Scientist: The target is the exodeoxyribonuclease 7 small subunit from an unclassified Gemmatimonadota bacterium: MAEFSKQLERLEAIVRTLEAEDLDLDEALKLFEEGVERLRVAREQLAQAELKVKKVLEIETPTSSSPPPPPAPPGDR

The starting antibody Fv, numbered sequentially along its heavy (HC) and light (LC) chains, is: VH: EVQLQESGPGLVKPSQSLSLTCTVTGYSISGRRMWNWLRQLPGNKLEWMGYIDSFGRTEYNPSLKRRISITRDTSKNQFFLQLNSVTTEDTATYYCARGRSGPSGTFDYWGQGTSVTVSS VL: DIQMTQTTSSLSASLGDRVTISCRASQDIEKYLNWYQQKPDGTVKLLIYYASSLESGVPSRFSGSGSGTDYSLTISNLDQDDIATYFCQQGFIILATFGGGTKLEIK

Modelled complex:
């Protein structure tokens, strides 16, 4: 999640520059390409976080038995 | 030739507001760049304070956000700093600077700097 | 916040020397690193942007290098006009931050 926040902070800087400045085509293209790559990385970070949440929920899903305990720590059960 | 020049009072009393003007020549502030205020505190501590962009949208350093306002007058080619509720900790040399496009926040032209003392 | 550190606060060298000034970021800033020269009268000039790109009108004896968290400014063939304080600054995010400066003196 720290890496996700880093991508978003840099994306905001890129977007502000693209919106507010009259860049030449080469400069604008380079920033746009960087922004697309950072968006891809941010989506990947989000997908990894979703997978971790799904894994935690599967650990807390009872099988054919067991009482519901207090919330369990993340990890294997 | 792009030039920036700060002007305003050099002495401000605590709890009052600090107001500075940046006059820009050789480039229109309405069109292309980000227009920044920075300050140099004692001990060579350069601090970015904020900018105003081509849409009149502002971004501020979070440490100042409740006290700072940056505005502009495009007809005079000037932009302004107001810092409210000053203390002696706001004593600094204040700079205006042009922010240039490219991959990052780069300050390509600076004003000469103006010394401001906050004192009773 | 991204903290920028210049551990050497002052540096003394002779005319014609080659000096290197270091700058460290608290996180990877991916070469979004700029160098500035502040003359004794307080005037400030951009020297290097994007770690290694020379600003127009700056002599080629100034050069920049680095990546990740570690960056350097090198000044070759020092002359009297190079008496100044040198600052690094990250432009990776909107909240720009500066190193504490390195004062260069010519002995």
């Amino acid at each position: 999640m720290a890496e996700f926040s880093k991508q978003l902070e840099r994306l905001e800087a890129i977007v502000r520059t693209l919106e507010a400045e009259d860049l030449d085509l080469d400069e604008a293209l380079k920033l746009f390409e960087e922004g697309v790559e950072r968006l891809r990385v941010a989506r990947e970070q989000l997908a990894q976080a979703e997978l971790k949440v799904k894994k935690v929920l599967e650990i807390e899903t009872p099988t054919s038995s067991s009482p519901p305990p207090p919330p369990a720590p993340p990890g294997d059960r | 030739e792009v030039q920036l020049q700060e002007s305003g009072p050099g002495l401000v009393k605590p709890s009052q507001s600090l107001s500075l003007t940046c006059t820009v020549t050789g480039y229109s502030i309405s069109g292309r760049r980000m227009w920044n205020w920075l300050r140099q505190l004692p001990g060579n501590k350069l601090e970015w304070m904020g900018y105003i962009d081509s849409f009149g949208r502002t971004e501020y350093n979070p440490s100042l956000k409740r006290r700072i306002s940056i505005t502009r007058d495009t007809s005079k080619n000037q932009f302004f700093l107001q810092l409210n509720s000053v203390t002696t900790e706001d004593t600094a040399t204040y700079y205006c600077a042009r922010g240039r496009s490219g991959p990052s926040g780069t300050f390509d032209y600076w004003g000469q700097g103006t010394s401001v003392t906050v004192s009773s | 916040d991204i903290q920028m550190t210049q551990t050497t606060s002052s540096l003394s060298a002779s005319l014609g020397d080659r000096v290197t000034i270091s700058c460290r970021a608290s996180q990877d800033i991916e070469k979004y690193l700029n160098w500035y020269q502040q003359k004794p009268d307080g005037t400030v000039k951009l020297l290097i942007y994007y770690a290694s790109s020379l600003e127009s009108g700056v002599p080629s004896r100034f050069s920049g290098s680095g990546s990740g968290t570690d960056y350097s400014l090198t000044i070759s063939n020092l002359d009297q006009d190079d008496i100044a304080t040198y600052f690094c600054q990250q432009g990776f995010i909107i909240l720009a931050t500066f190193g504490g400066g390195t004062k260069l003196e010519i002995k």

Colleague: All the structures and outcomes here are computer predictions, untested by experiment.

Scientist: Is HC Thr58His + HC Glu59Gln + LC Phe92Trp predicted to out-bind the starting design?

Colleague: No, it falls short. In the starting design, HC Glu59 forms a salt bridge with target Arg16, which HC Thr58 only grazes, and LC Phe92 lies against target Lys6, Arg10 and Arg38. Glutamine gives up the charge and tryptophan adds bulk, but the mutant cannot be placed reliably on the target, so the cause is uncertain.

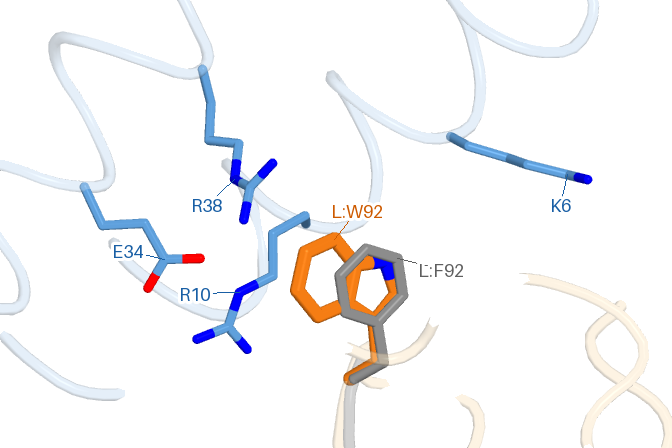
LC Phe92Trp near target Lys6, Arg10, Glu34 and Arg38, with the old side chain gray, the new one orange and target residues blue. Here and below, any dashes link polar atoms that lie close in one sampled model; the discussion ignores those that don't recur across predictions.

Scientist: What's the predicted effect of HC Met34Ala + HC Arg57Phe on binding?

Colleague: Negative. HC Arg57 pairs with target Glu19, a salt bridge phenylalanine cannot make, while HC Met34 only brushes the target around Ala20. Losing that charge may matter, though the mutant's position is too uncertain to show new contacts.

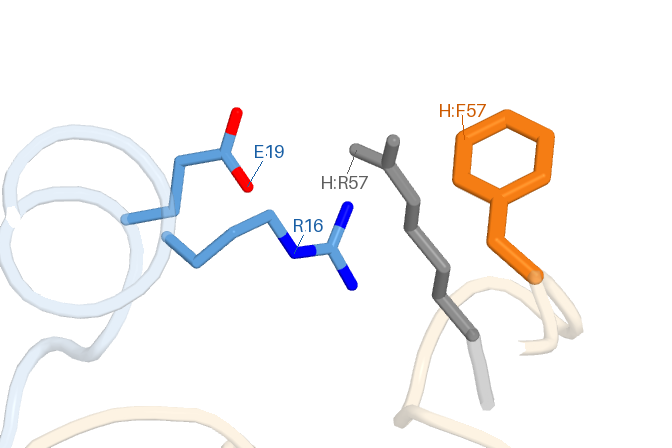
HC Arg57Phe with target Arg16 and Glu19.

Scientist: Which direction does modelled binding move with HC Arg57Tyr + HC Arg100Gln?

Colleague: Downward, with no dependable bound structure. Tyrosine can hydrogen-bond, but it also lacks the charge to pair with target Glu19. HC Arg100 hardly reaches target Glu21, so I suspect position 57 more.

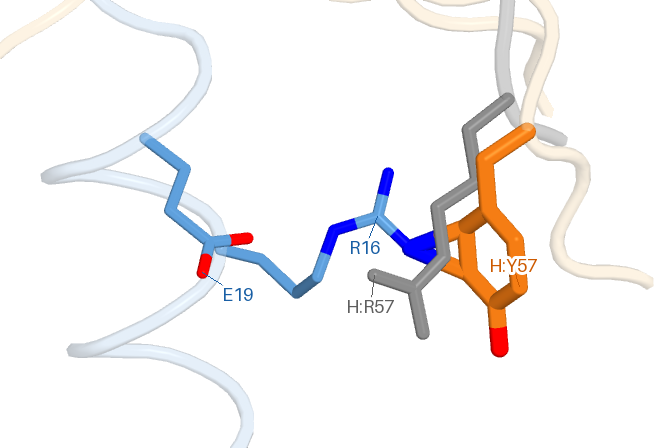
HC Arg57Tyr with target Arg16 and Glu19.

Scientist: Would HC Arg32His + LC Phe92Tyr hurt the binder's grip?

Colleague: Yes, it is predicted to weaken binding. HC Arg32 rests on target Asp22, and tyrosine adds a hydroxyl to the ring that meets target Lys6, Arg10 and Arg38. The docking becomes unreliable, leaving either replacement a possible cause.

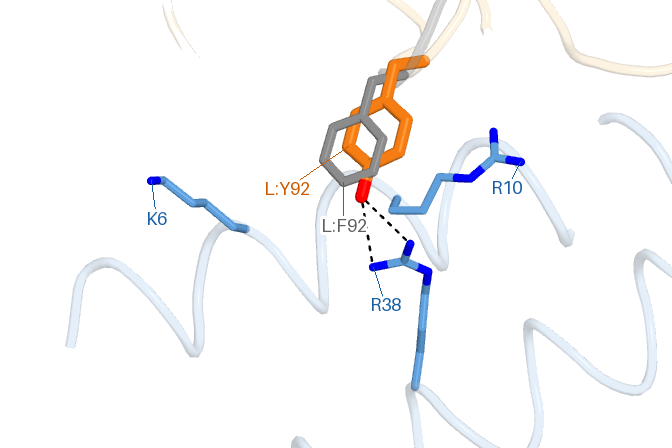
LC Phe92Tyr with target Lys6, Arg10 and Arg38.

Scientist: What would you expect HC Arg32His + LC Tyr32Gly to do to binding strength, if anything?

Colleague: Probably nothing. LC Tyr32 hydrogen-bonds to target Arg10 and Glu34, and glycine loses both. However, HC His32 keeps the contact with target Asp22, adds Glu21 and hydrogen-bonds to the Ala20 backbone, so gains may offset losses. Histidine's acceptability here casts suspicion on LC Phe92Tyr in the previous mutant. The starting design remains the current lead.

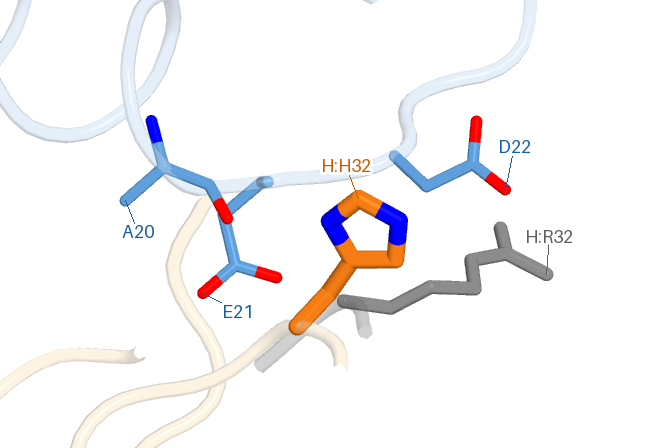
HC Arg32His with target Ala20, Glu21 and Asp22.

Scientist: Can HC Arg57Tyr + HC Arg100Ile out-bind the current lead?

Colleague: No, it is predicted to fall short, without settling into a clear position. Every mutant with an aromatic at HC 57 has fared worse. That suggests the arginine beside target Glu19 is useful, although it has never been replaced alone.

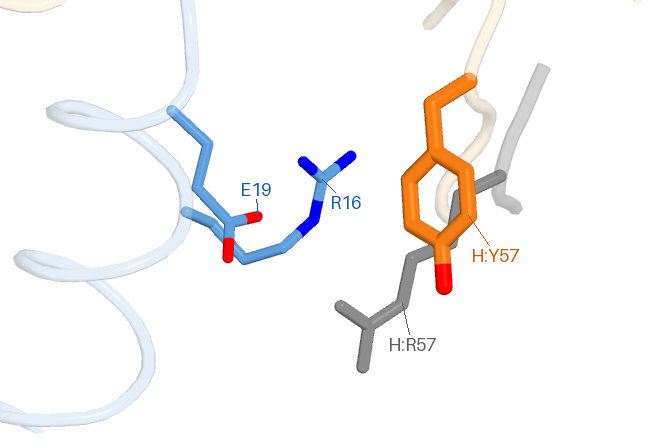
HC Arg57Tyr beside target Arg16 and Glu19.

Scientist: What's the computed effect of LC Asp28Ser + LC Phe92Gln?

Colleague: Neutral, so the current lead stays. Serine gives up only a faint contact with target Lys6. LC Gln92 loses the ring's contacts with target Lys6 and Arg38, but still lies against Arg10 and keeps its backbone hydrogen bond to it. An aromatic apparently isn't essential there.

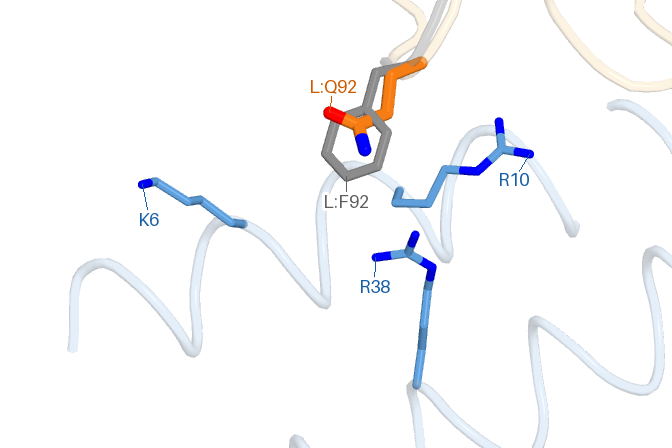
LC Phe92Gln with target Lys6, Arg10 and Arg38.

Scientist: Which way does predicted binding go with LC Phe92Tyr + LC Ile93Phe?

Colleague: Downward. LC Ile93 sits against target Glu9, and both replacements enlarge neighbors in the third LC loop. Crowding against the target helix is plausible, but the modelled placement is too doubtful to confirm it.

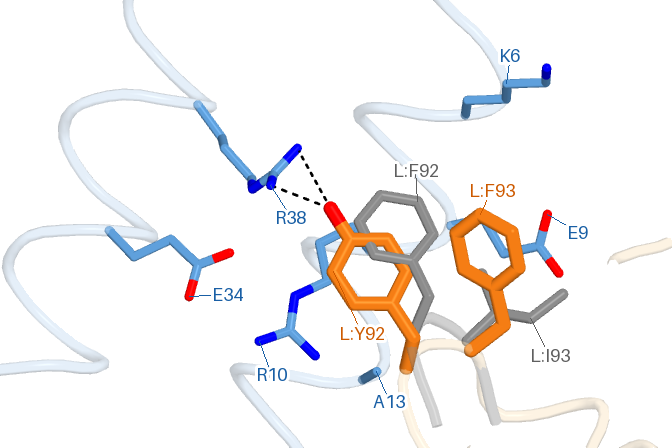
LC Phe92Tyr + LC Ile93Phe with target Lys6, Glu9, Arg10 and Arg38.

Scientist: Would HC Met34Gln + LC Ile94Leu loosen the grip?

Colleague: Yes, binding is expected to weaken. LC Ile94 fits against target Glu12 and Ala13, and leucine moves its branch point. Glutamine puts a polar group near target Ala20. With no trustworthy complex for this mutant, the contacts can't say which matters.

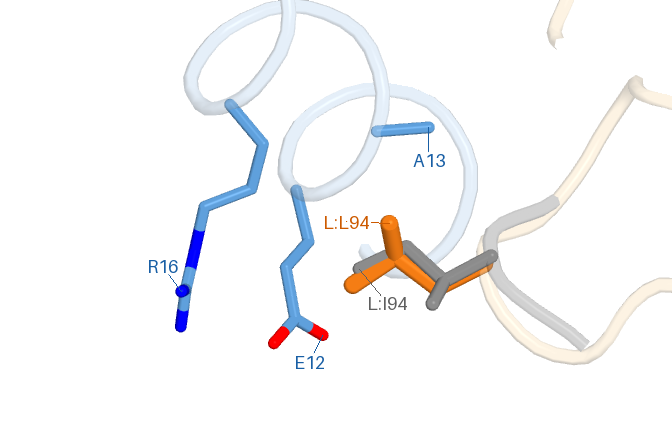
LC Ile94Leu with target Glu12, Ala13 and Arg16.

Scientist: What do you expect from HC Ser101Leu + HC Pro103Thr?

Colleague: Probably stronger binding. HC Leu101 gives up serine's side-chain hydrogen bond to target Glu21, keeps the backbone one, and settles against target Arg16 and Thr17. HC Thr103 loses proline's backbone bond to target Arg10, but HC Gly102 gains one to target Glu21, and HC Met34 now meets target Ala20. The third HC loop seems to reseat with more nonpolar contact. This pair goes forward as the current lead.

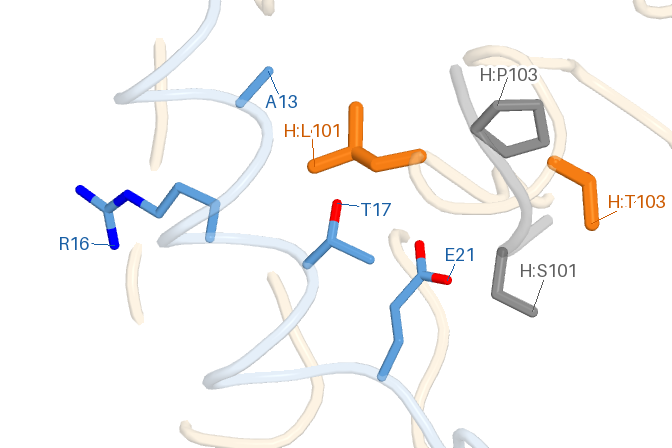
HC Ser101Leu + HC Pro103Thr with target Ala13, Arg16, Thr17 and Glu21, the old binder laid onto the new pose.

Scientist: Can HC Met34Leu + HC Arg100Lys + HC Ser104Pro out-bind that?

Colleague: Yes, in the prediction it can. HC Ser104 has no lasting contact, whereas proline nestles against target Thr17 and Leu31 and may stiffen the loop. HC Leu34 keeps the contact with target Ala20, and HC Lys100 stays peripheral. HC Leu101 also picks up target Glu21 and Leu23. The added hydrophobic contact is a likely reason, though no replacement is isolated. All three join the current lead.

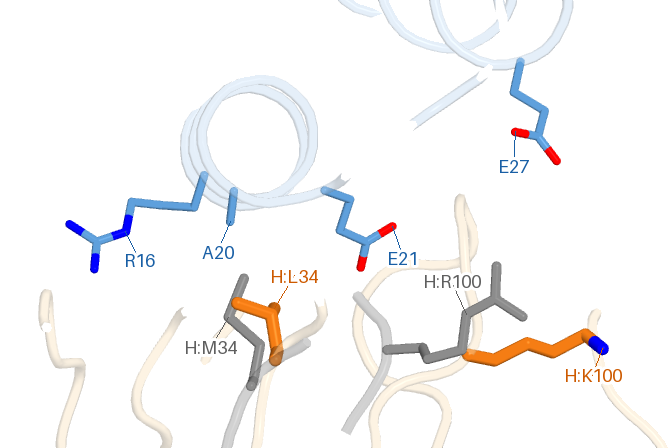
HC Met34Leu + HC Arg100Lys with target Arg16, Ala20, Glu21 and Glu27.

Scientist: How does HC Arg33Ser + HC Leu34Ala + HC Tyr51Trp affect predicted binding?

Colleague: Negative, strongly so. HC Ala34 no longer reaches target Ala20, and HC Ser33 loses arginine's light touch there. HC Trp51 leans on target Arg16, and HC Arg32 gains a salt bridge to target Glu27 but loses its backbone-to-backbone bond with Asp22. The gains apparently can't repay the disruption around this target loop.

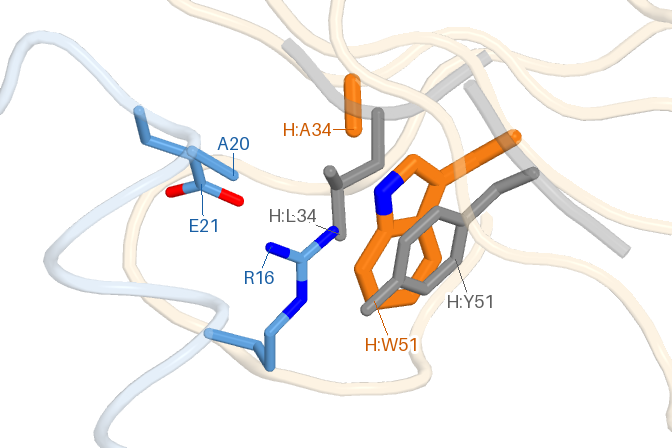
HC Tyr51Trp + HC Leu34Ala with target Arg16, Ala20 and Glu21.

Scientist: Where does modelled binding move with HC Arg32Pro + LC Phe92Gly?

Colleague: Sharply downward, and no convincing complex emerges. Proline restricts the backbone and has no amide hydrogen, which could upset HC Arg32's backbone bond with target Asp22. Glycine removes the side chain covering target Lys6, Arg10 and Arg38, so both chains may lose support.

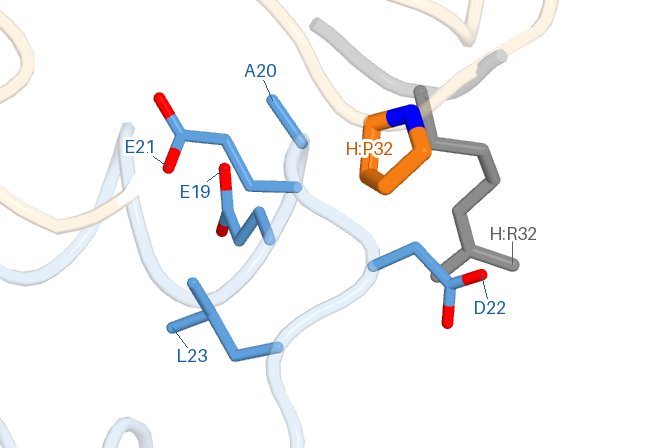
HC Arg32Pro near target Ala20, Glu21 and Asp22, the mutant laid onto the earlier design's pose.

Scientist: Would HC Tyr51Gln + HC Glu59Arg hurt the grip?

Colleague: No, it is predicted to improve it. HC Glu59 pairs with target Arg16 but sits close to the like-charged Glu12. Arginine reverses this, bridging to Glu12 while lying near Arg16. Meanwhile HC Gln51 hydrogen-bonds to target Arg16, which tyrosine only skims, and HC Asp53 takes over the salt bridge to it. Both target charges now have partners, which may explain the gain. This becomes the current lead.

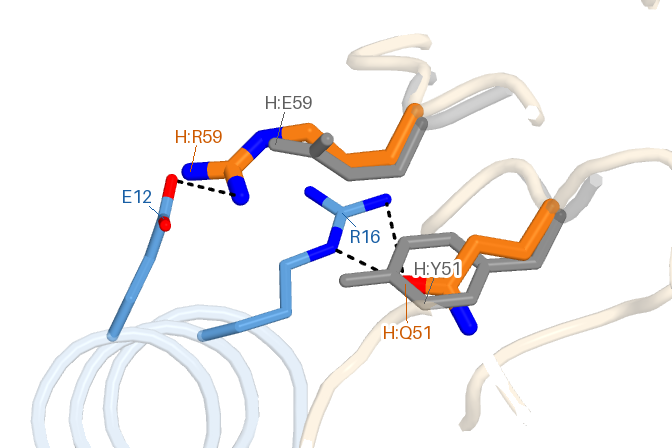
HC Glu59Arg + HC Tyr51Gln with target Glu12 and Arg16.

Scientist: What should HC Gly102Gln + LC Tyr32Arg do to binding strength?

Colleague: Probably weaken it greatly. LC Arg32 makes a salt bridge with target Glu34, but loses tyrosine's hydrogen bond to target Arg10 and brings positive charge near Arg10 and Arg38. HC Gln102 keeps the backbone bond to target Glu21 and adds contacts with Leu23 and Glu27, yet HC Pro104 leaves target Leu31. Repulsion and a shifted loop could both contribute.

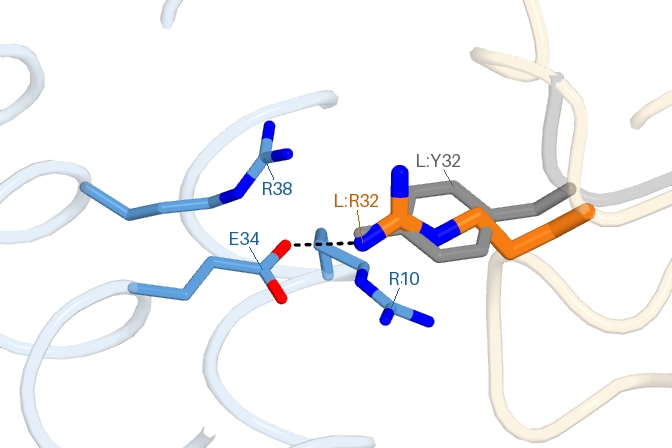
LC Tyr32Arg with target Arg10, Glu34 and Arg38.

Scientist: Can HC Asp53Ser + HC Pro104Leu out-bind the current lead?

Colleague: No, its predicted binding falls far short. Serine loses the salt bridge to target Arg16, leaving HC Arg59 near that charge without an acid to balance it. HC Leu104 touches target Arg10, Ala13, Ile14 and Thr17 but misses Leu31. Broader contact here evidently doesn't make up for what the pair loses.

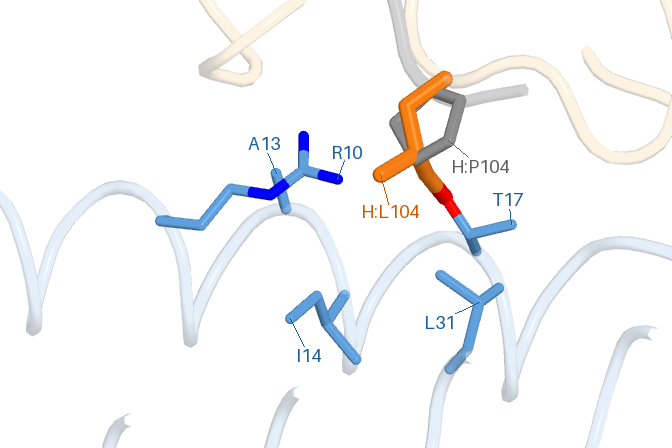
HC Pro104Leu with target Arg10, Ala13, Ile14, Thr17 and Leu31.

Scientist: What's the expected effect of HC Arg33Gly + LC Gly91Leu?

Colleague: Negative, by a wide margin. LC Leu91 keeps glycine's backbone bond to target Arg10, and HC Arg33 has little contact to lose, so direct contacts explain little. The effect may be indirect: HC Leu34 and HC Asp53 stop pressing against target Arg16, and HC Arg32 again loses its backbone-to-backbone bond with target Asp22.

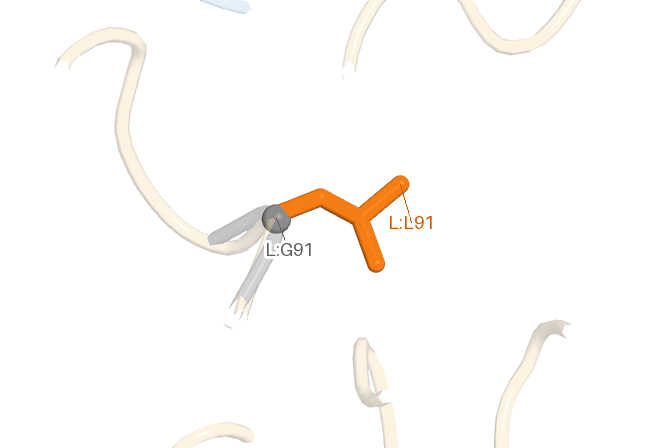
Close-up of LC Gly91Leu, with no target residue near enough to be drawn.

Scientist: Which direction does computed binding take with HC Pro104Gln + LC Phe92Val?

Colleague: Steeply downward. HC Gln104 meets target Ala13 instead of Thr17 and Leu31. LC Val92 holds target Arg10 but loses Lys6 and Arg38, and LC Gly91 loses its bond to Arg10. Glutamine at LC 92 shed the same contacts in an earlier design without apparent cost, so I suspect the missing proline, without proof.

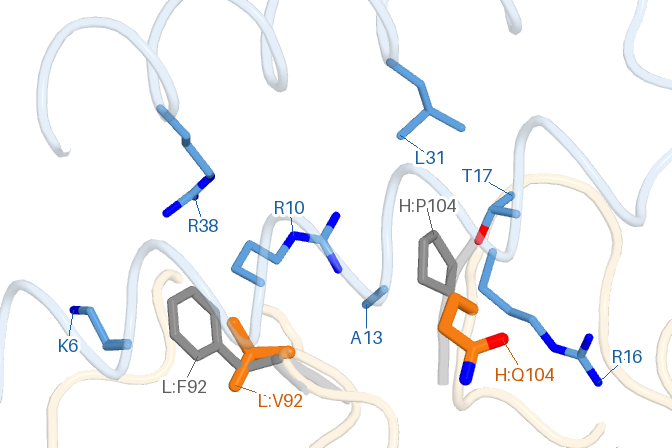
LC Phe92Val + HC Pro104Gln with target Lys6, Arg10, Ala13, Thr17, Leu31 and Arg38.

Scientist: Which design is best overall?

Colleague: The one carrying HC Met34Leu + Tyr51Gln + Glu59Arg + Arg100Lys + Ser101Leu + Pro103Thr + Ser104Pro, with LC unchanged. It is predicted to bind far better than the start, with moderate confidence in its interface.

Its sequence is: VH: EVQLQESGPGLVKPSQSLSLTCTVTGYSISGRRLWNWLRQLPGNKLEWMGQIDSFGRTRYNPSLKRRISITRDTSKNQFFLQLNSVTTEDTATYYCARGKLGTPGTFDYWGQGTSVTVSS VL: DIQMTQTTSSLSASLGDRVTISCRASQDIEKYLNWYQQKPDGTVKLLIYYASSLESGVPSRFSGSGSGTDYSLTISNLDQDDIATYFCQQGFIILATFGGGTKLEIK

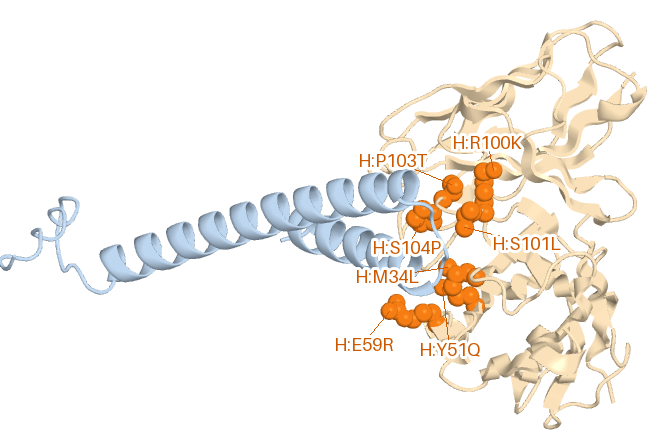
The final complex, with the target pale blue, the binder pale orange and side chains that differ from the start as orange spheres.

Scientist: So what does this target want from a binder?

Colleague: The predictions favor matched charges along its helix: an acid at HC 53 and a hydrogen-bonding glutamine at HC 51 for target Arg16, with arginines at HC 59 for target Glu12 and HC 57 near target Glu19. They favor nonpolar side chains alongside: HC Leu34 on target Ala20, HC Leu101 on target Leu23, and HC Pro104 on target Thr17 and Leu31. The backbones of HC Arg32 and HC Gly102 hold the target loop at Asp22 and Glu21.

Around target Lys6, Arg10 and Arg38, they favor keeping the acidic LC Asp28 and Glu30, with LC Tyr32 and Phe92 against Arg10 and LC Ile93 and Ile94 along the helix.

Since replacements always come in combination, the warnings are inferences. The predictions lean against aromatics at HC 57, larger rings at LC 92, positive charge at LC 32, shrinking HC 33 or 34, and losing HC Asp53 or HC Pro104.